# Single-residue changes in a nanobody against a ribosomal protein L7/L12 C-terminal domain-containing protein

The target is a ribosomal protein L7/L12 C-terminal domain-containing protein from Streptomycetaceae.

Target sequence: MEELVVESVRYSAPCVDCGAQLECWGVHGLIGGSLRWDVESVCSACGQATADCGQDLPARLRDRLLADHGPATLRLPNPPVERVTVMRVLRAELSLGLTEAKAVAGQVLAGAYSGTLPEVEALARKLREAGVEAVAARP

Starting nanobody, numbered sequentially along the chain: QLQLVESGGGLVQAGGSLRLSCTASGSAFLWGWFRQGPGKEREFVAYIWGPGGGAYYADSVKGRFTISRDNAKNTLYLQMNSLKSEDTAVYYCAAVQRKGGRNYTVWGKGTRVTVSS

The predicted pose of the binder on its target:
Amino acid sequence: MEELVVESVRYSAPCVDCGAQLECWGVHGLIGGSLRWDVESVCSACGQATADCGQDLPARLRDRLLADHGPATLRLPNPPVERVTVMRVLRAELSLGLTEAKAVAGQVLAGAYSGTLPEVEALARKLREAGVEAVAARP
Amino acid sequence: QLQLVESGGGLVQAGGSLRLSCTASGSAFLWGWFRQGPGKEREFVAYIWGPGGGAYYADSVKGRFTISRDNAKNTLYLQMNSLKSEDTAVYYCAAVQRKGGRNYTVWGKGTRVTVSS
Repeated sequence: MEELVVESVRYSAPCVDCGAQLECWGVHGLIGGSLRWDVESVCSACGQATADCGQDLPARLRDRLLADHGPATLRLPNPPVERVTVMRVLRAELSLGLTEAKAVAGQVLAGAYSGTLPEVEALARKLREAGVEAVAARP
Repeated sequence: QLQLVESGGGLVQAGGSLRLSCTASGSAFLWGWFRQGPGKEREFVAYIWGPGGGAYYADSVKGRFTISRDNAKNTLYLQMNSLKSEDTAVYYCAAVQRKGGRNYTVWGKGTRVTVSS
């Protein structure tokens, strides 16, 4: 059981309606075993407010989170001798084909796999459920 | 410092209903409920992501529990219907606050719910 694992970022963007500053608050989080994202925006000039959310993290929000917080890294303190368990978890959790899973498993075993803290923690939890010691290291 | 105060817990018979409240002393952008049953780990119950983010529920409570918020009163609610003995727990309000560039989970002190047969 893991409590809340979240990263958030505050940023400004041009308001498409009036050209003033749009104040934005973006969040990526792992809650109840599921990854979710949310963006709330308010235009400081015209007062318009919007909100949007989903499961698949948009690339622009992901880039902003990584720039603000730095990437978290996935560490395996006691890497398994055989990588088949790591590959099975990666294929299931990231919906990867076999070739791609081999490449990503190499990154994981080399300590080179990174992402937002919620993304890495989600994968770390699935590895731990499969018996692989795994830690999401904060930037 | 954000403060969260829960209320509304009590003793209720199985099949009954109860509404929990959590009042926040300031702004919080992610609010939710967790619970800890006797001899168990704290577990997720429900969460609201924001005005447009909707609600998310643990499988064990879907269809029975409803989370909502009243922004004017700065209060989060958990409506619990069709209660079962396994819902017996201390229920904690939780929220995320950003401070000094980091996110913190702030917890209330909890409110006890006992469901009797």

All structures and binding outcomes here are predictions from modeled complexes of target and binder, not measurements.

## Trp49 to Lys

The Trp49 to Lys variant behaves as a compromised binder in the model. In the parent, meaning the best design so far, Trp49 rests against target Val27, Ile31 and Asp38. Lysine could in principle pair with that aspartate, but it cannot be placed reliably. Losing the ring's broad nonpolar surface is a plausible cost, and Trp49 stays.

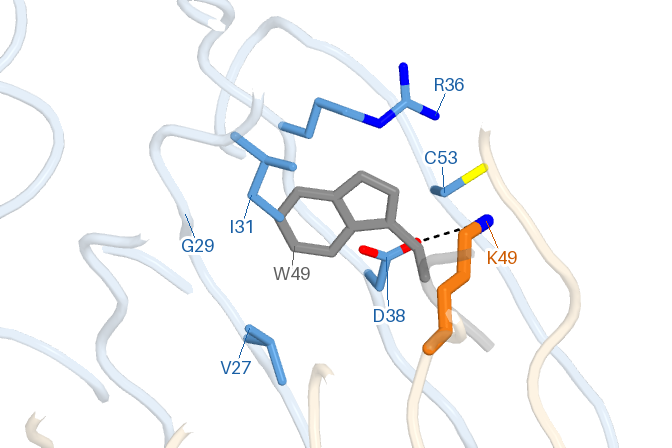
Trp49 to Lys, with the old side chain in gray, the new one in orange, and target residues including Val27, Ile31 and Asp38 in blue. Each close-up shows one of several predicted models, with close polar atoms joined by dashes; some don't hold up in repeat predictions, and the text doesn't count them.

## Phe29 to Val

The change modeled here is Phe29 to Val, and it appears to leave binding about the same. Phe29 touches target Trp25 and Val27, while the valine's position is uncertain. The ring may be dispensable, though the contacts cannot show why. The parent is kept.

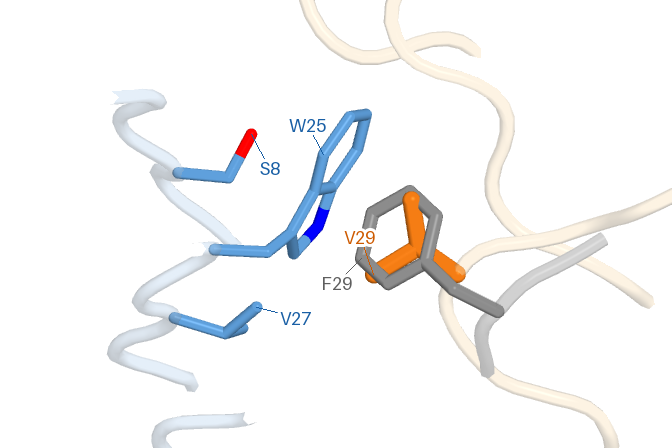
Phe29 to Val, laid onto the parent's pose, with target Ser8, Trp25 and Val27.

## Gly53 to Phe

Modeling suggests that, on changing Gly53 to Phe, the binder roughly retains its affinity. Glycine only grazes target Arg36 and Asp38. With phenylalanine the pose shifts, and the new residue lies against target Glu40 and Val42, its backbone hydrogen bonding to Glu40.

Binder Trp49 and Tyr56 gain hydrogen bonds to target Asp38, while binder Arg98 loses one to target Ser8. The added contacts bring no clear benefit, and Gly53 stays.

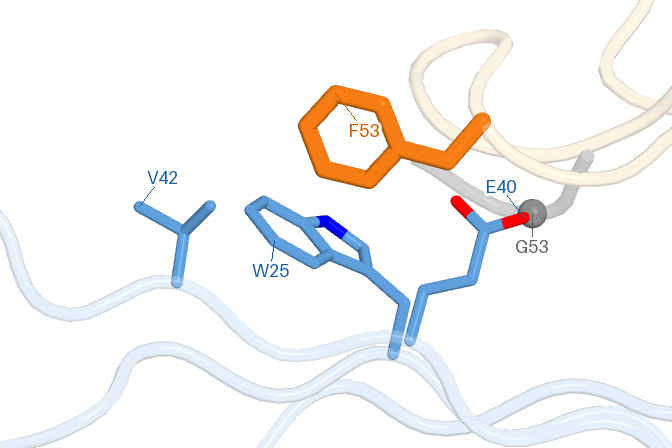
Gly53 to Phe, with the parent laid onto the new pose, beside target Trp25, Glu40 and Val42.

## Trp49 to Phe

For Trp49 to Phe, the prediction is improved binding. The smaller ring keeps tryptophan's contacts with target Val27 and Asp38, leaves Ile31, and reaches Trp25, Val39 and Glu40 on the target's strands.

Nearby, binder Leu30 picks up target Ile31, binder Tyr47 gains a hydrogen bond to target Asp38, and binder Phe29 trades target Val27 for Ser8. A compact ring probably fits this surface better and lets its neighbors settle. This variant becomes the parent.

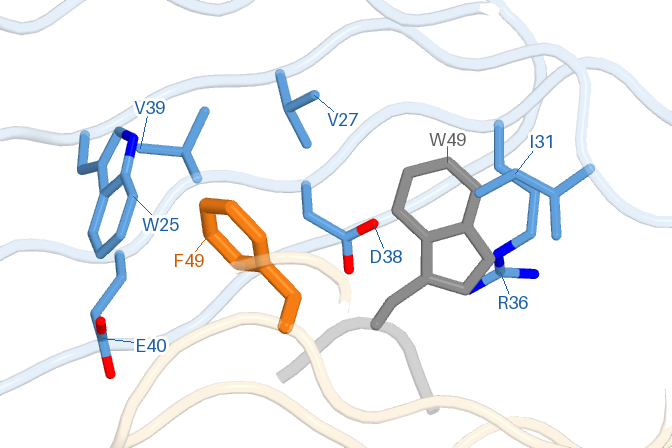
Trp49 to Phe among target Trp25, Val27, Ile31, Asp38, Val39 and Glu40.

## Phe29 to Leu

With Phe29 changed to Leu, the modeled complex stays about as strong as before. Phenylalanine meets target Ser8 and Trp25, and leucine keeps only Trp25. Binder Asn103 also shifts its packing from target Val6 to Glu7 and gains a hydrogen bond to the target's Ser8 backbone. An aliphatic side chain seems adequate, but the change is not carried forward.

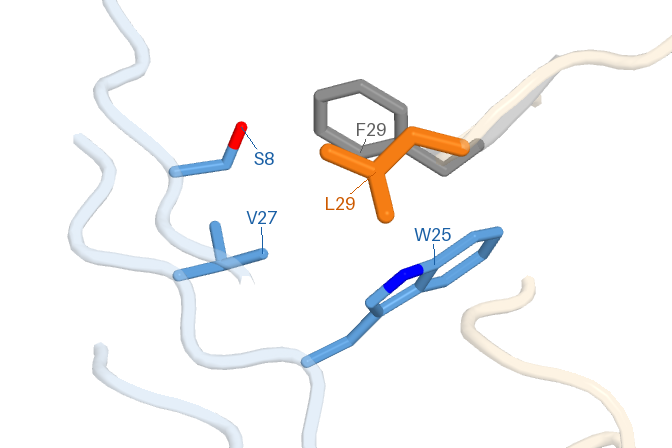
Phe29 to Leu beside target Ser8, Trp25 and Val27.

## Asn103 to Leu

The Asn103 to Leu variant is expected to lose a great deal of affinity. Asparagine sits against target Val6 and hydrogen bonds to its backbone and to target Ser8. Leucine, which has no well-defined placement, is similar in size but cannot make side-chain hydrogen bonds. That likely explains the loss, and the change is dropped.

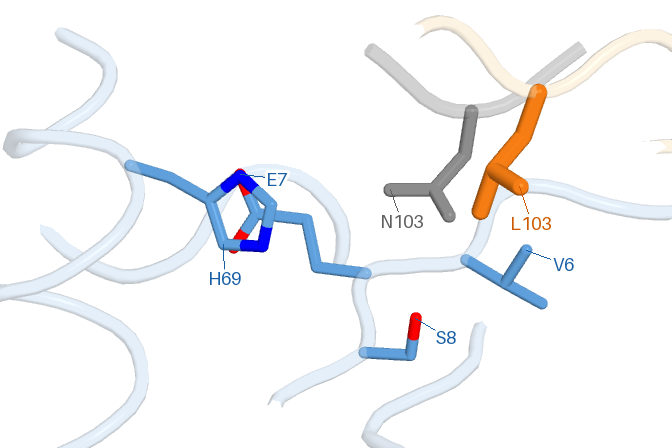
Asn103 to Leu with target Val6, Glu7, Ser8 and His69.

## Arg98 to His

The Arg98 to His variant behaves as a weaker binder in the prediction. Arginine hydrogen bonds to the backbone of target Ser8 and forms a salt bridge with Asp68 in a target helix. Histidine merely brushes target His69. The cost could come from the lost bonds or from an awkward fit of the rigid ring, which this variant alone cannot distinguish. Arg98 stays.

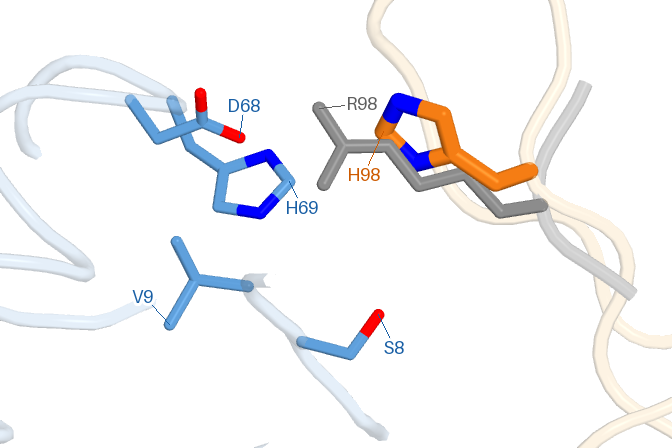
Arg98 to His near target Ser8, Asp68 and His69.

## Thr105 to Arg

Modeled next is Thr105 to Arg, which appears to impair binding severely. Threonine nestles against target Leu4 and hydrogen bonds to its backbone. Arginine cannot be positioned with confidence, despite the potentially attractive charges of target Glu2 and Glu3 nearby. It may be too long for such a close approach to the backbone, and the parent stands.

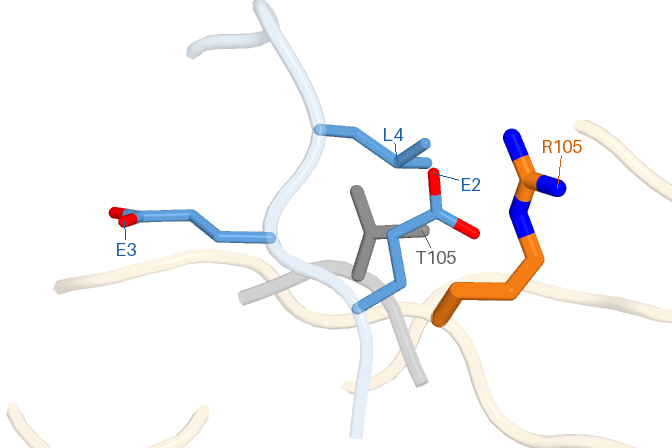
Thr105 to Arg alongside target Glu2, Glu3 and Leu4.

## Arg98 to Gln

Modeling suggests that the binder keeps about the same affinity after changing Arg98 to Gln. Glutamine only skims target Ser8, giving up arginine's hydrogen bond there and its salt bridge to target Asp68. Binder Phe29 and Asn103 also lose contacts with that serine. The salt bridge therefore looks dispensable, which points toward poor fit as histidine's problem. The parent is unchanged.

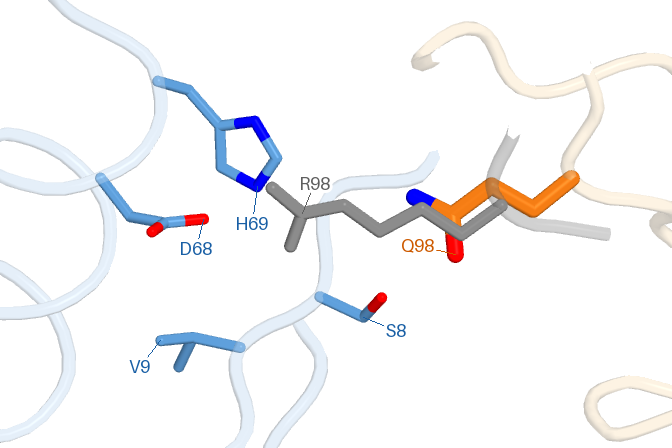
Arg98 to Gln near target Ser8, Asp68 and His69.

## Phe29 to Arg

The computed result for Phe29 to Arg is poorer binding. Arginine preserves phenylalanine's contact with target Trp25 but not with Ser8. Among other shifts, binder Leu30 leaves target Ile31, and binder Tyr47 loses its hydrogen bond to target Asp38. A long, charged side chain here may unsettle the surrounding interface. Phe29 stays.

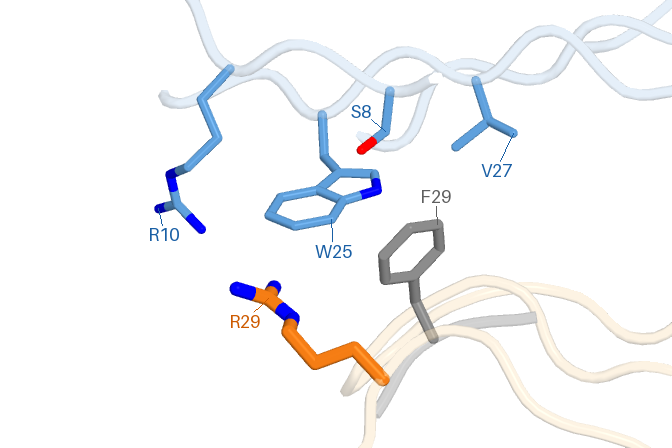
Phe29 to Arg with target Ser8, Arg10, Trp25 and Val27.

## Tyr47 to Asp

Owing to the change of Tyr47 to Asp, the predicted complex weakens sharply. Tyrosine leans on target Ile31 and hydrogen bonds to target Arg36 and Asp38. Aspartate's placement is unresolved. It probably lacks the reach and nonpolar surface to do both jobs, and target Asp38 may repel it. Tyr47 is kept.

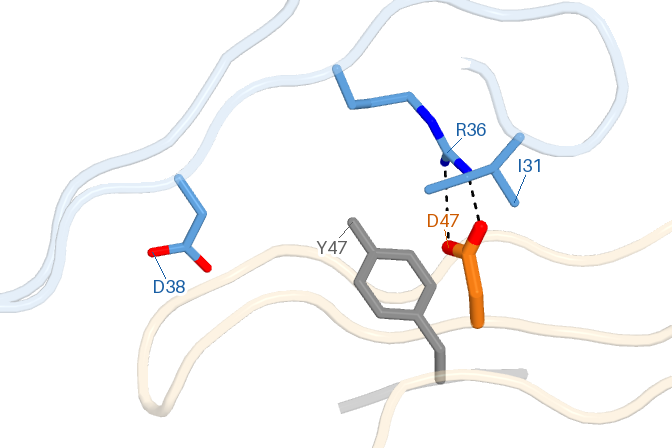
Tyr47 to Asp beside target Ile31, Arg36 and Asp38.

## Thr105 to Met

The Thr105 to Met variant is predicted to lose affinity. Threonine's packing and hydrogen bond at target Leu4 give way to a side chain with no dependable position. Since neutral methionine also suffers, though less than arginine, charge is unlikely to be the whole explanation. The site seems to prefer threonine's small size or its hydroxyl, and Thr105 stays.

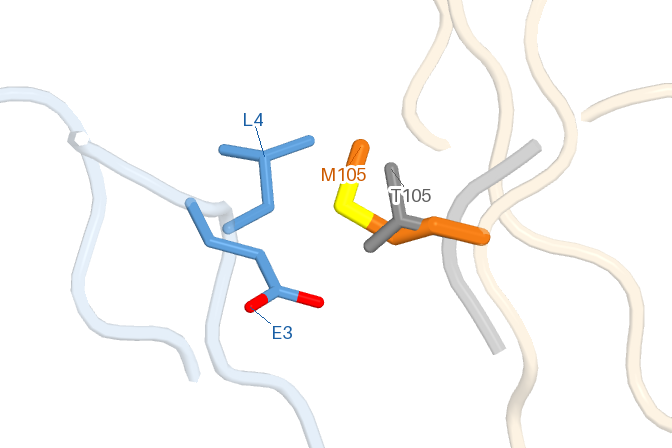
Thr105 to Met alongside target Glu3 and Leu4.

## Asn103 to Asp

The Asn103 to Asp variant behaves as an improved binder in the model. Aspartate gives up asparagine's contacts with target Val6 and settles against target Glu7 and Ser8. It keeps the hydrogen bond to that serine and adds one to its backbone.

Although binder Gly53 loses a backbone hydrogen bond to target Glu40, the carboxylate appears to suit this stretch of strand better, perhaps as a stronger hydrogen bond acceptor. The new parent carries Phe49 and Asp103.

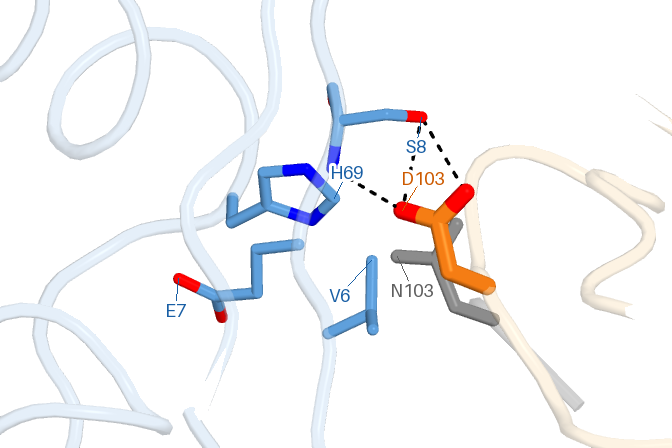
Asn103 to Asp with target Val6, Glu7, Ser8 and His69.

## Arg98 to Ser

Here the modeled change is Arg98 to Ser, and binding appears essentially unaffected. Arginine's hydrogen bonds to target Ser8 and salt bridge to target Asp68 are replaced by a glancing contact with Ser8. Binder Gly53 regains its bond to target Glu40, which may compensate. As with glutamine, a neutral polar residue is tolerated, but the parent keeps Arg98.

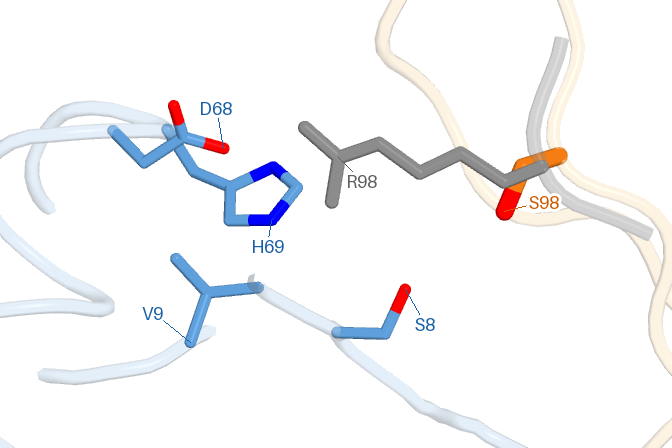
Arg98 to Ser near target Ser8, Asp68 and His69.

## Phe29 to Tyr

Modeling suggests that affinity holds about steady on changing Phe29 to Tyr. The ring stays against target Ser8 and gains a hydrogen bond to it, but leaves target Trp25. Binder Gly50 and Gly53 also gain backbone hydrogen bonds to target Glu40. Such bonds need not help, since polar groups must shed water to form them. Phe29 remains.

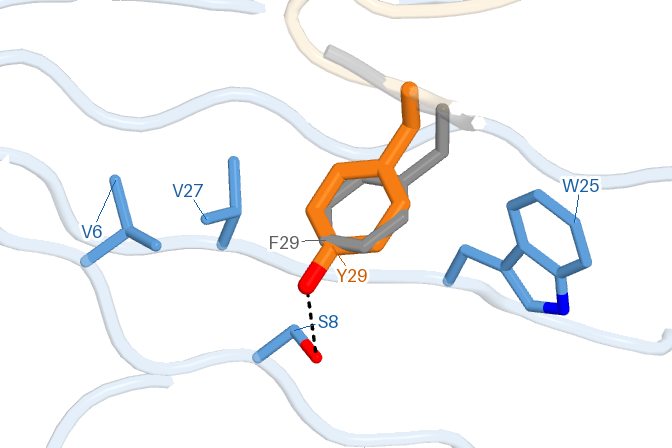
Phe29 to Tyr among target Val6, Ser8, Trp25 and Val27.

## Gly52 to Leu

For Gly52 to Leu, the prediction is greatly improved binding. Glycine offers only a backbone hydrogen bond to target Glu40. Leucine preserves it and spreads across Glu40, Val42, Ala49 and Thr50 on the target's strands.

Binder Tyr47, Phe49 and Pro51 gain packing against target Asp38, Gly26 and Glu40, respectively, while binder Leu30 loses target Ile31. The benefit probably comes from burying more surface without sacrificing the backbone bond. This variant becomes the parent.

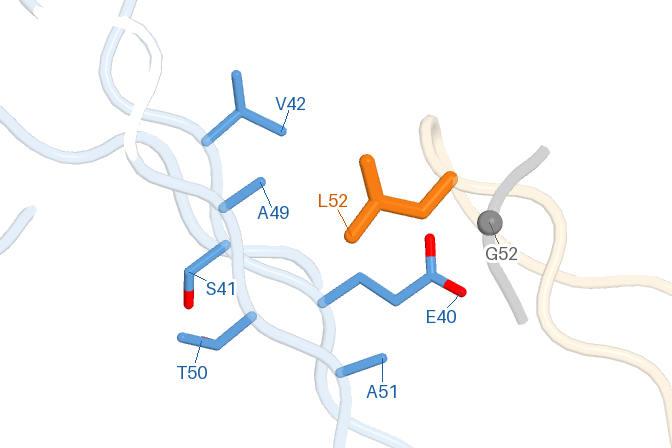
Gly52 to Leu with target Glu40, Val42, Ala49 and Thr50.

## Leu30 to Phe

With Leu30 changed to Phe, the computed complex remains about as stable as before. Leucine touches target Leu4 and Val27, and phenylalanine extends this to Val6 and Ile31. However, binder Val96 loses its contact with target Leu4, so the larger ring may simply redistribute the packing. Leu30 stays.

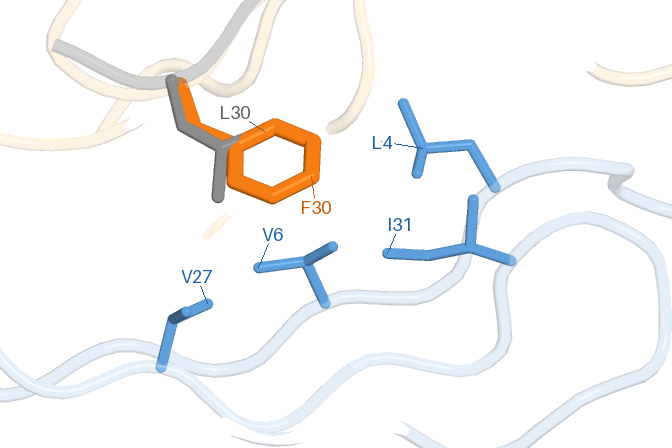
Leu30 to Phe among target Leu4, Val6, Val27 and Ile31.

## Trp49 to Phe, Gly52 to Leu and Asn103 to Asp together

The best design overall carries these three changes and is predicted to bind far better than the starting nanobody, with a confidently modeled interface.

Final sequence: QLQLVESGGGLVQAGGSLRLSCTASGSAFLWGWFRQGPGKEREFVAYIFGPLGGAYYADSVKGRFTISRDNAKNTLYLQMNSLKSEDTAVYYCAAVQRKGGRDYTVWGKGTRVTVSS

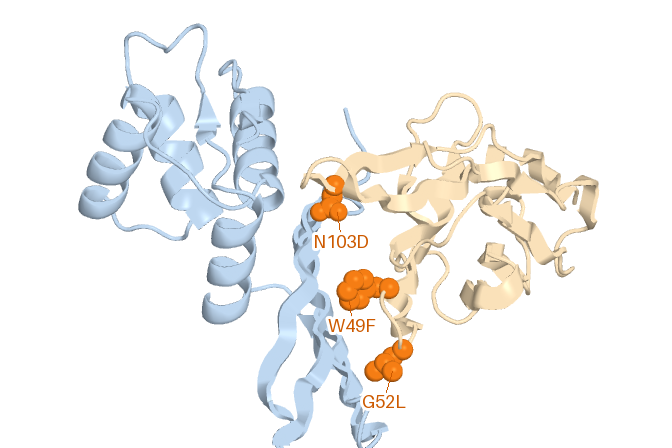
The whole final complex, with the target in pale blue, the binder in pale orange, and binder Phe49, Leu52 and Asp103 as orange spheres.

## What this target wants from a binder

The predictions favor nonpolar cover over the target's strands. Phenylalanine at binder position 49 suits the surface from target Trp25 and Val27 to Glu40, and leucine at 52 extends that cover to target Val42, Ala49 and Thr50. Tyrosine at binder position 47 combines packing against target Ile31 with hydrogen bonds to target Arg36 and Asp38.

Along the target's N-terminal segment, the models favor short polar side chains that bond to the backbone: binder Asp103 at target Ser8, and binder Thr105 at target Leu4.

Other binder positions are more permissive. Position 29 accepts valine, leucine or tyrosine, 30 and 53 accept phenylalanine, and 98 accepts glutamine or serine, all without a clear predicted gain.

The predictions argue most strongly against aspartate at 47, leucine at 103 and arginine at 105. They also disfavor lysine at 49, arginine at 29, histidine at 98 and methionine at 105. Although this face of the target is rich in acidic residues, every lysine or arginine introduced lowers predicted affinity, so local fit looks a better guide than opposite charge.